Review of a nanobody design against a Chloroflexota response regulator

The target was a response regulator transcription factor from a Chloroflexota bacterium.

Target sequence: MPQANYLLVSQNDALGQVLGHALNARWANLSTAQNSDEAFRYLERDQVEAIFVDARDVSECKPLRSRWRGPIVLLFNGDTKSAALRGYQIGADLALAIPCDSRELVARVRALTRRIALQPS

Starting nanobody, numbered sequentially along the chain: QVQLQESGGGLVQPGGSLRLSCSASGSFFVLLYAGWYRQALGKQRELVANIRRHGNGNYIDSVKGRFTISRDNAKNMVYLQMNSLKPEDTAVYFCNAEVALFGPRLTYEDYWGQGTQVTVSS

This is the structural model for those sequences.
């Protein structure tokens, strides 16, 4: 099974632990960064399939998008429409409310990261 | 609710070009992942190209270099520029998009347009 690598930008250690546990159950690794500068230092050495951004750090989406062309997923608590809308405006490809079903989380993220599926026939 | 409406189809000679447009309308929504599918007579619907809200386009091999998917998020438009058209490109082309709906709760739903005919013949 190919092991996917993800990066979380958040100052909330508890979010990193919960998300990391959910992803590990789905054969994926999660690394963490406190901000976009730390994220870019990580990306100098390693590749990731997607970057998660904590909604409390939604302003980090803009610097991330300016230098990173992969999928960015915003994670927010509850059903906060304004954080999701702002994220979509400044670079997020998807915004997901947490807590949520970990199967749904992984399925949604994998749909963003999968290459176009070509059906030869 | 959201409605997708395609336009820009028509009859064109081989080697010609067409630009398809997909317009999304409705209340309190955001277009996310979007794409173009096509269905030729007697065939199954197939993906042609897709695009993330903030990403580059992806294409099936038979259209790479000839077709370009693009979008204008401010206008809720998705486009398919089709160049160097071949008879094999003849099909009904459908717009598909995932939409974030900002109702009482944030939800995500898929929508399809009704399709626009593209015919490439001499």
């Amino acid at each position: 099974m190919p092991q996917a690598n993800y990066l979380l930008v958040s100052q909330n250690d508890a979010l990193g632990q919960v998300l990391g546990h959910a992803l590990n159950a789905r054969w994926a690794n999660l690394s963490t960064a406190q901000n976009s500068d730390e994220a870019f230092r990580y990306l100098e050495r390693d590749q990731v399939e997607a970057i998660f951004v904590d909604a409390r750090d939604v302003s980090e989406c803009k610097p991330l998008r300016s230098r990173w062309r992969g999928p960015i997923v915003l994670l927010f608590n509850g059903d906060t429409k304004s954080a999701a809308l702002r994220g979509y405006q400044i670079g997020a490809d998807l915004a997901l409310a947490i807590p949520c079903d970990s199967r749904e989380l992984v399925a949604r993220v994998r749909a963003l990261t999968r290459r176009i599926a070509l059906q030869p026939s | 609710q959201v409605q997708l409406q395609e336009s820009g189809g028509g009859l064109v000679q081989p080697g010609g070009s067409l630009r398809l447009s997909c317009s999304a309308s409705g209340s309190f929504f955001v277009l996310l992942y979007a794409g173009w599918y096509r269905q030729a007579l007697g065939k199954q619907r197939e993906l042609v190209a897709n695009i993330r809200r903030h990403g580059n386009g992806n294409y099936i091999d038979s259209v790479k270099g000839r077709f370009t998917i693009s979008r204008d998020n401010a206008k809720n438009m998705v486009y398919l520029q089709m160049n160097s058209l071949k008879p094999e490109d003849t099909a009904v082309y459908f717009c598909n998009a995932e939409v974030a709906l900002f109702g009482p709760r944030l939800t995500y739903e898929d929508y399809w347009g009704q399709g626009t005919q593209v015919t490439v013949s001499s």

Binding was never measured, and every structure and outcome described here is a computed prediction.

Under the first variant, E98→D with A100→P in CDR3, interaction with the target was predicted to be disfavoured. Binder E98 had formed a salt bridge with target R108, while A100 had grazed target Y88. The variant could not be placed reliably on the target. A shorter acid may have missed the arginine, or proline may have distorted the loop. The starting design remained the current lead.

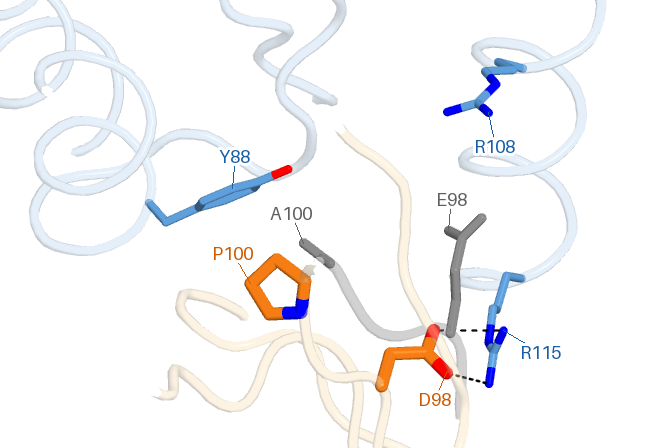
E98→D and A100→P near target Y88, R108 and R115, with old side chains in gray, new ones in orange and target residues in blue. Throughout, dashed lines are the polar contacts of just the one model drawn; the description keeps to bonds found in a majority of the models.

Once F102→H and L106→Y were made in CDR3, the binder was predicted to bind far more tightly. Binder L106 had rested against target F76 alone. Y106 kept that contact, packed against target A95 in a strand, and hydrogen-bonded to the A95 backbone and to target Y88, which lost its bond to binder Y108. H102 retained target L85 but gave up F102's contacts with K81 and Y88. The tyrosine looked the likelier source of the gain, although the changes were not separated. Both were carried forward.

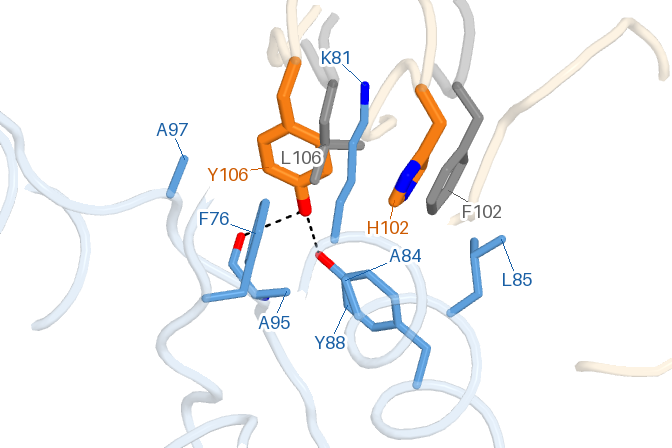
L106→Y and F102→H beside target F76, K81, L85, Y88 and A95.

For H54→Y in CDR2, the prediction was enhanced binding. Histidine had lain against target R65, G91 and A92, hydrogen-bonding to the Y88 backbone and, through its own backbone, to D93. Tyrosine preserved all of this and added packing against target Y88 and D93, plus a hydrogen bond to the Q89 backbone. Its longer ring and hydroxyl probably suited the site where the target helix gives way to a loop. Y54 joined the current lead.

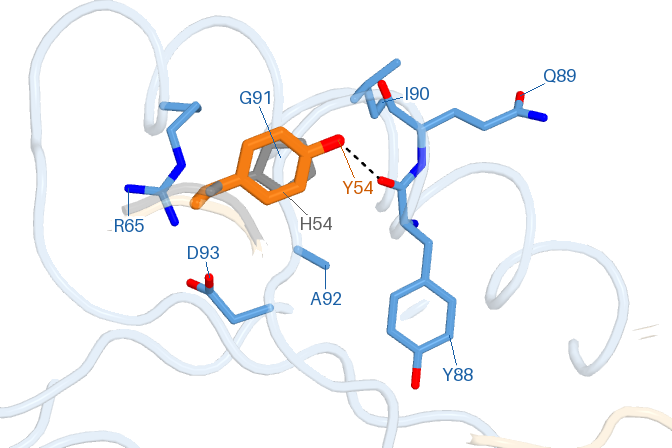
H54→Y among target R65, Y88, Q89, G91, A92 and D93.

With Y33→W, Y54→L and E98→D, one change in each CDR, the modelled interaction was disfavoured. The binder shifted on the target. W33 engaged target R115 where Y33 had had no stable partner, and D98 paired with R115 in place of R108. L54 touched target Q89 and I90 without the tyrosine's hydrogen bonds, and binder R52 lost its packing against target P71 and D93. The new contacts apparently did not repay these losses, and the variant was dropped.

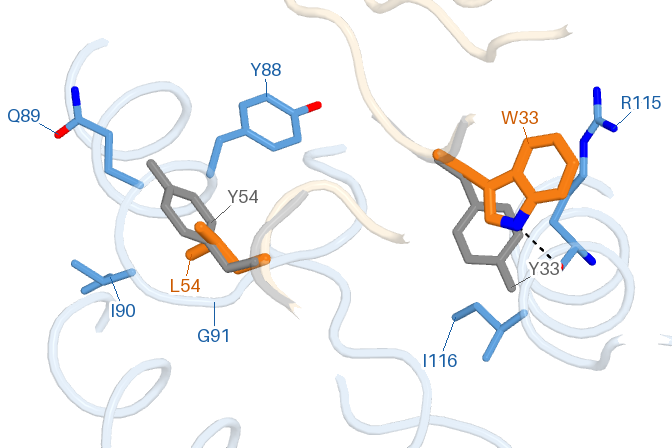
Y54→L and Y33→W near target Q89, I90 and R115, with the old binder superimposed on the new pose.

After N56→G in CDR2, the binder was expected to hold the target more loosely. Asparagine had only brushed target R69, and glycine made no lasting contact. So small a difference hardly explained the result, though glycine may have made the loop too flexible. N56 was retained.

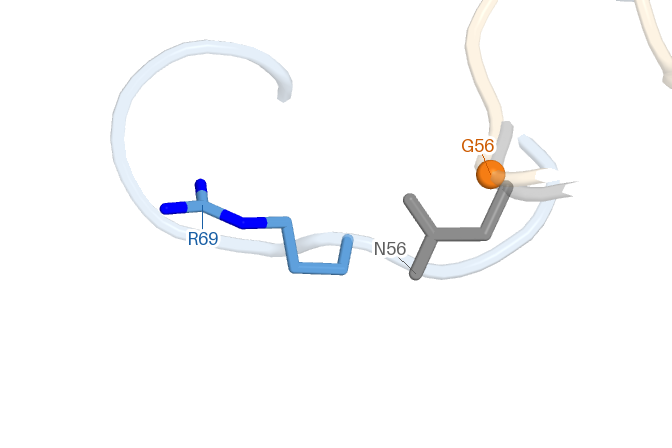
N56→G beside target R69.

The predicted call on N50→I and Y54→K in CDR2, with A100→T in CDR3, was sharply reduced binding. No dependable complex emerged. Binder N50 and A100 had made only glancing contact with target I116 and Y88, respectively, whereas Y54 had been extensively engaged. Replacing that ring with a positive charge near target R65 was a plausible cause, but was not isolated. The current lead stood.

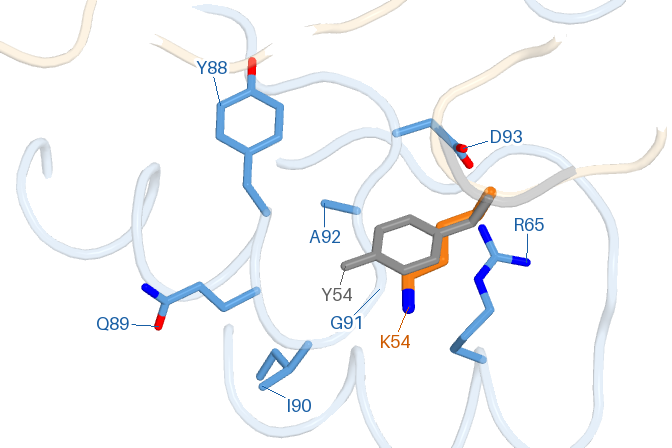
Y54→K near target R65, Y88 and D93, with the variant superimposed on the earlier design's pose.

Under F28→N and Y33→S in CDR1, together with H102→F in CDR3, the computed interaction was favoured. H102 had reached only target L85, while the restored phenylalanine covered A84, L85 and Y88, a largely nonpolar helix face. Binder A100 also settled against target Y88. Position 28 had no consistent contact before or after, and S33 merely skimmed target L112. The contacts pointed to F102, though the CDR1 changes could have helped indirectly. All three entered the current lead.

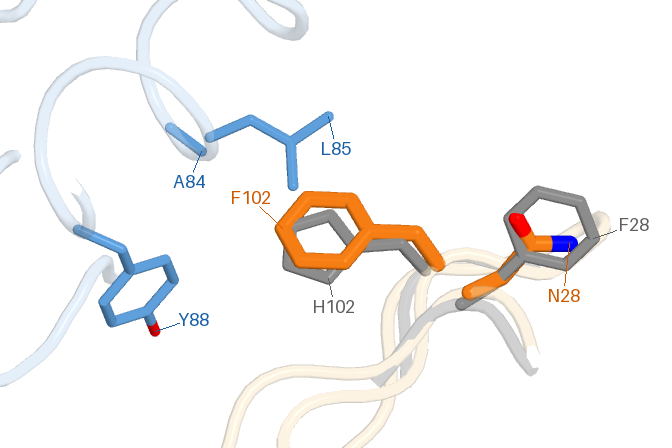
H102→F and F28→N, shown with target A84, L85 and Y88.

Once L32→F in CDR1 and R53→P in CDR2 were introduced, predicted binding became much looser. Both original residues had leaned on target Y88, and R53 had also hydrogen-bonded to its backbone. The variant had no trustworthy placement. Phenylalanine might have crowded the site, or proline might have bent CDR2 out of shape. Neither change was kept.

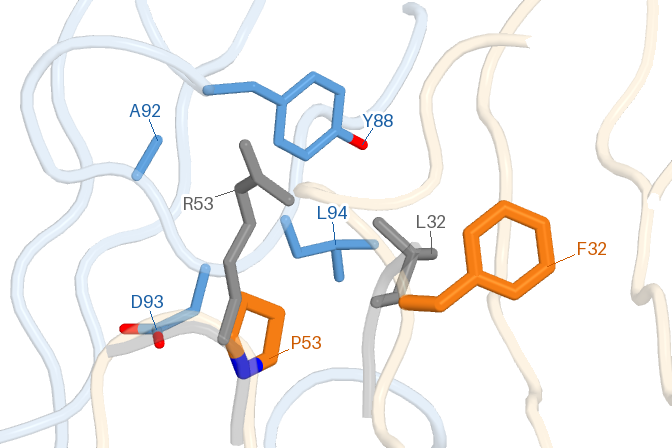
R53→P and L32→F near target Y88, D93 and L94, with the variant overlaid on the earlier design's pose.

For N58→R in CDR2 with Y106→F in CDR3, the prediction was greatly reduced binding. F106 still met target F76 and also touched K81, but without the hydroxyl it made no hydrogen bonds to Y88 or the A95 backbone, and the packing against A95 disappeared. Binder N58 had sat against target R115, whereas R58 only grazed the stretch from L112 to R115. The missing hydroxyl offered the clearest explanation, although the arginine may have contributed. The current lead was unchanged.

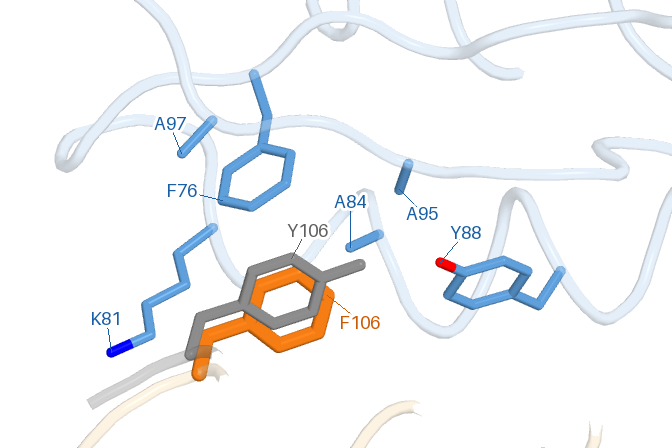
Y106→F beside target F76, K81, Y88 and A95.

With G55→V in CDR2 and A100→L and Y106→A in CDR3, interaction was predicted to be strongly disfavoured. The binder's position became too uncertain to read new contacts. Alanine lacked the ring and hydroxyl that had engaged target F76, Y88 and A95. The other changes added bulk where binder G55 had approached target D93 and A100 had met target Y88, so crowding was also possible. All three were discarded.

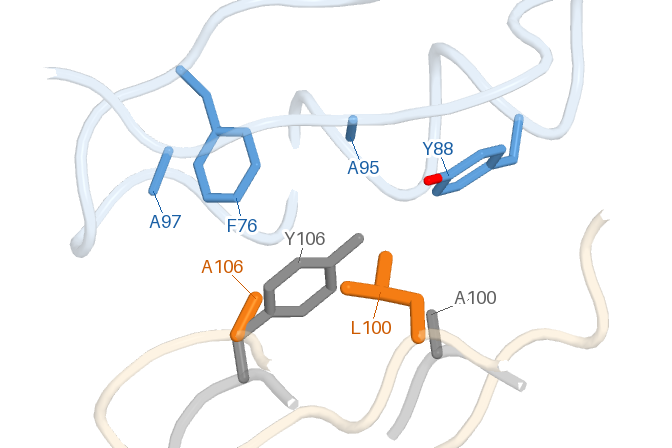
Y106→A and A100→L near target F76, Y88, A95 and A97.

After L32→I in CDR1 and N58→S and Y59→F in CDR2, the binder was expected to bind about as before. I32 kept leucine's contact with target Y88 and added L94, while S58 touched target R115 more lightly than asparagine had. Neither aromatic residue at binder position 59 held a contact. The changes may have been individually neutral or may have cancelled out, and none was adopted.

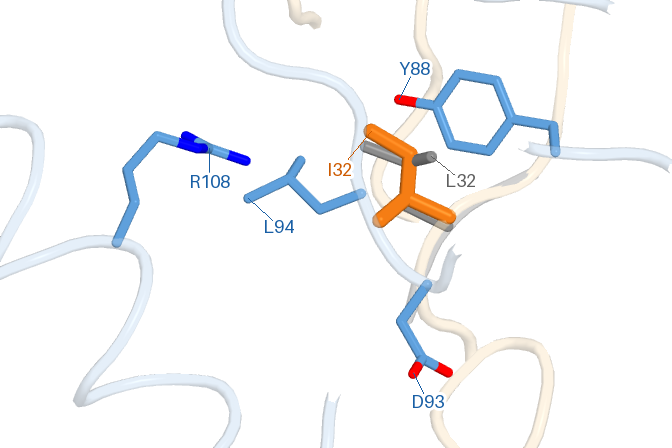
L32→I among target Y88, D93, L94 and R108.

The computed call on Y54→K in CDR2 with Y108→F in CDR3 was a large reduction in binding. K54 still reached target G91 and the Q89 backbone but lost the tyrosine's contacts with R65, Y88, A92 and D93. Binder F108 stayed against target L94 and R108 and added L96, yet gave up the hydrogen bond to the A95 backbone. Binder R52 also came away from target P71 and L112. Either change could have been responsible, and both tyrosines stayed.

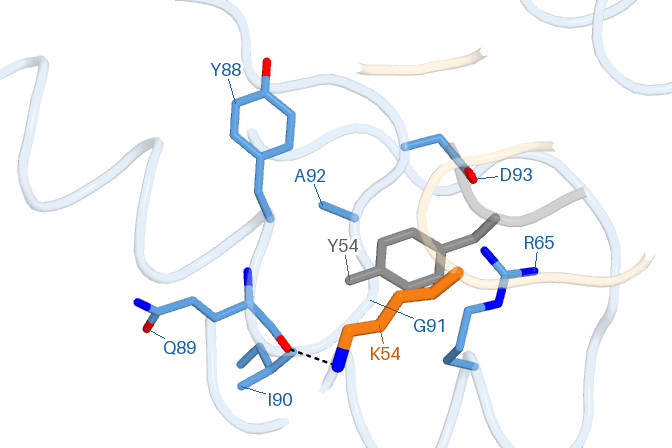
Y54→K beside target R65, Y88, Q89, G91 and D93.

Under V30→I in CDR1 and Y106→L in CDR3, the modelled interaction was heavily disfavoured. I30 added target L85 to valine's contact with Y88, but L106 held only target F76. Binder Y108 regained its hydrogen bond to target Y88 while losing its packing against target R108. These gains seemingly could not replace the polar contacts of Y106, and the variant was set aside.

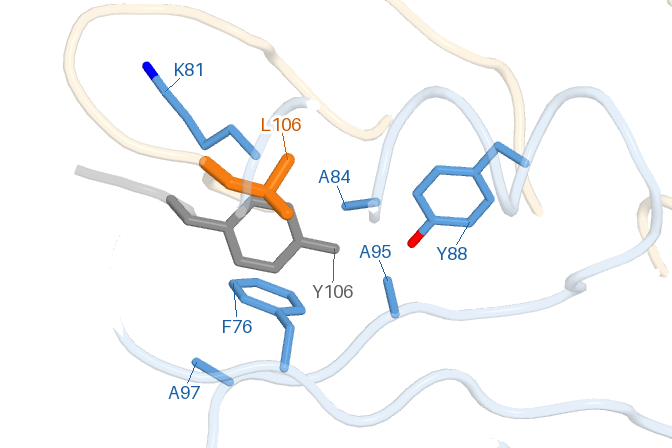
Y106→L near target F76, Y88 and A95.

Once Y59→I in CDR2 was combined with A100→V and F102→L in CDR3, the binder was predicted to bind more loosely. I59 gained a faint contact with target I116, and V100 met Y88 as alanine had. L102 kept target L85 but lost A84 and Y88. Although unchanged, binder Y106 lost its hydrogen bonds to target Y88 and A95 and now touched K81, suggesting that altered packing nearby had displaced the loop. The current lead was kept.

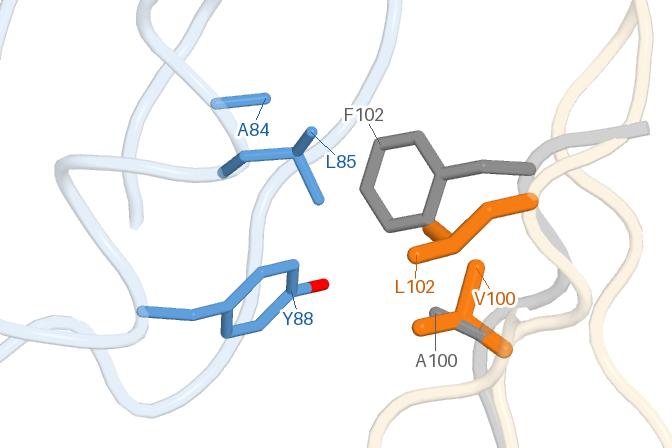
F102→L and A100→V beside target A84, L85 and Y88.

For Y106→K in CDR3, the prediction was reduced binding. Lysine still lay against target F76 but reproduced none of the tyrosine's contacts with Y88 or A95, and binder F102 slipped off target A84. This lone change tied the loss to position 106, where a flexible charged chain was presumably a poor substitute for a hydroxyl held on a rigid ring. Y106 stayed.

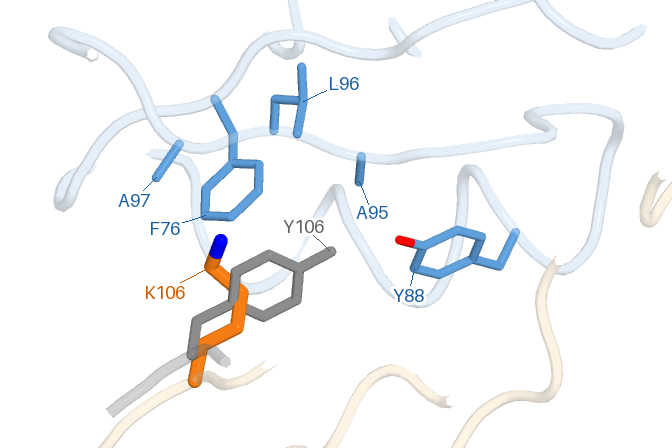
Y106→K among target F76, Y88, A95, L96 and A97.

With R53→F in CDR2, interaction was computed to be strongly disfavoured. Arginine had packed against target Y88 and hydrogen-bonded to its backbone, and the phenylalanine variant yielded no reliable complex. The position seemed to need a long side chain able to donate a hydrogen bond, which would also fit the earlier variant containing proline. The change was rejected.

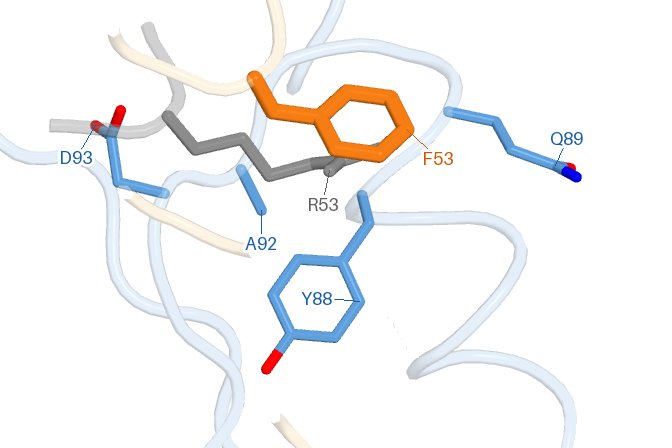
R53→F near target Y88, Q89, A92 and D93.

The best design overall carried F28→N, Y33→S, H54→Y and L106→Y, with position 102 back at its original phenylalanine. It was predicted to bind far better than the start, and its interface was modelled with confidence.

Final sequence: QVQLQESGGGLVQPGGSLRLSCSASGSNFVLLSAGWYRQALGKQRELVANIRRYGNGNYIDSVKGRFTISRDNAKNMVYLQMNSLKPEDTAVYFCNAEVALFGPRYTYEDYWGQGTQVTVSS

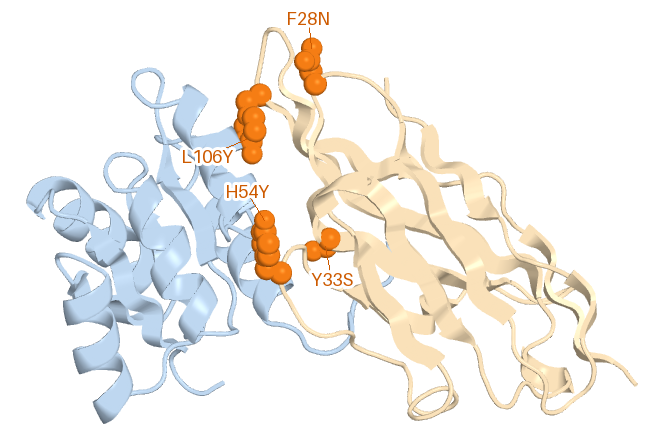
The final complex, with the target in pale blue, the binder in pale orange and side chains that differ from the start as orange spheres.

The predictions favoured a binder that surrounded target Y88 and hydrogen-bonded to the exposed backbone nearby. Binder Y106 had the broadest support, with its ring on target F76 and hydrogen bonds to Y88 and A95, and every variant replacing it fared worse. Binder position 54 also preferred tyrosine, against the target's helix end and loop, and position 53 preferred arginine. The best design placed F102 across target A84, L85 and Y88, with the smaller nonpolar V30, L32 and A100 completing the enclosure. Binder Y108 bonded to the target A95 backbone, and salt bridges joined binder R52 to target D93 and binder E98 to target R108, though none of these three was tested alone.

The predictions argued against lysine at binder position 106, phenylalanine at 53 and glycine at 56. With less certainty, because the changes came in groups, they also discouraged removing the hydroxyl at 106 or 108, putting leucine or lysine at 54, shortening E98, enlarging A100, exchanging F102 for leucine, and introducing proline at 53 or 100.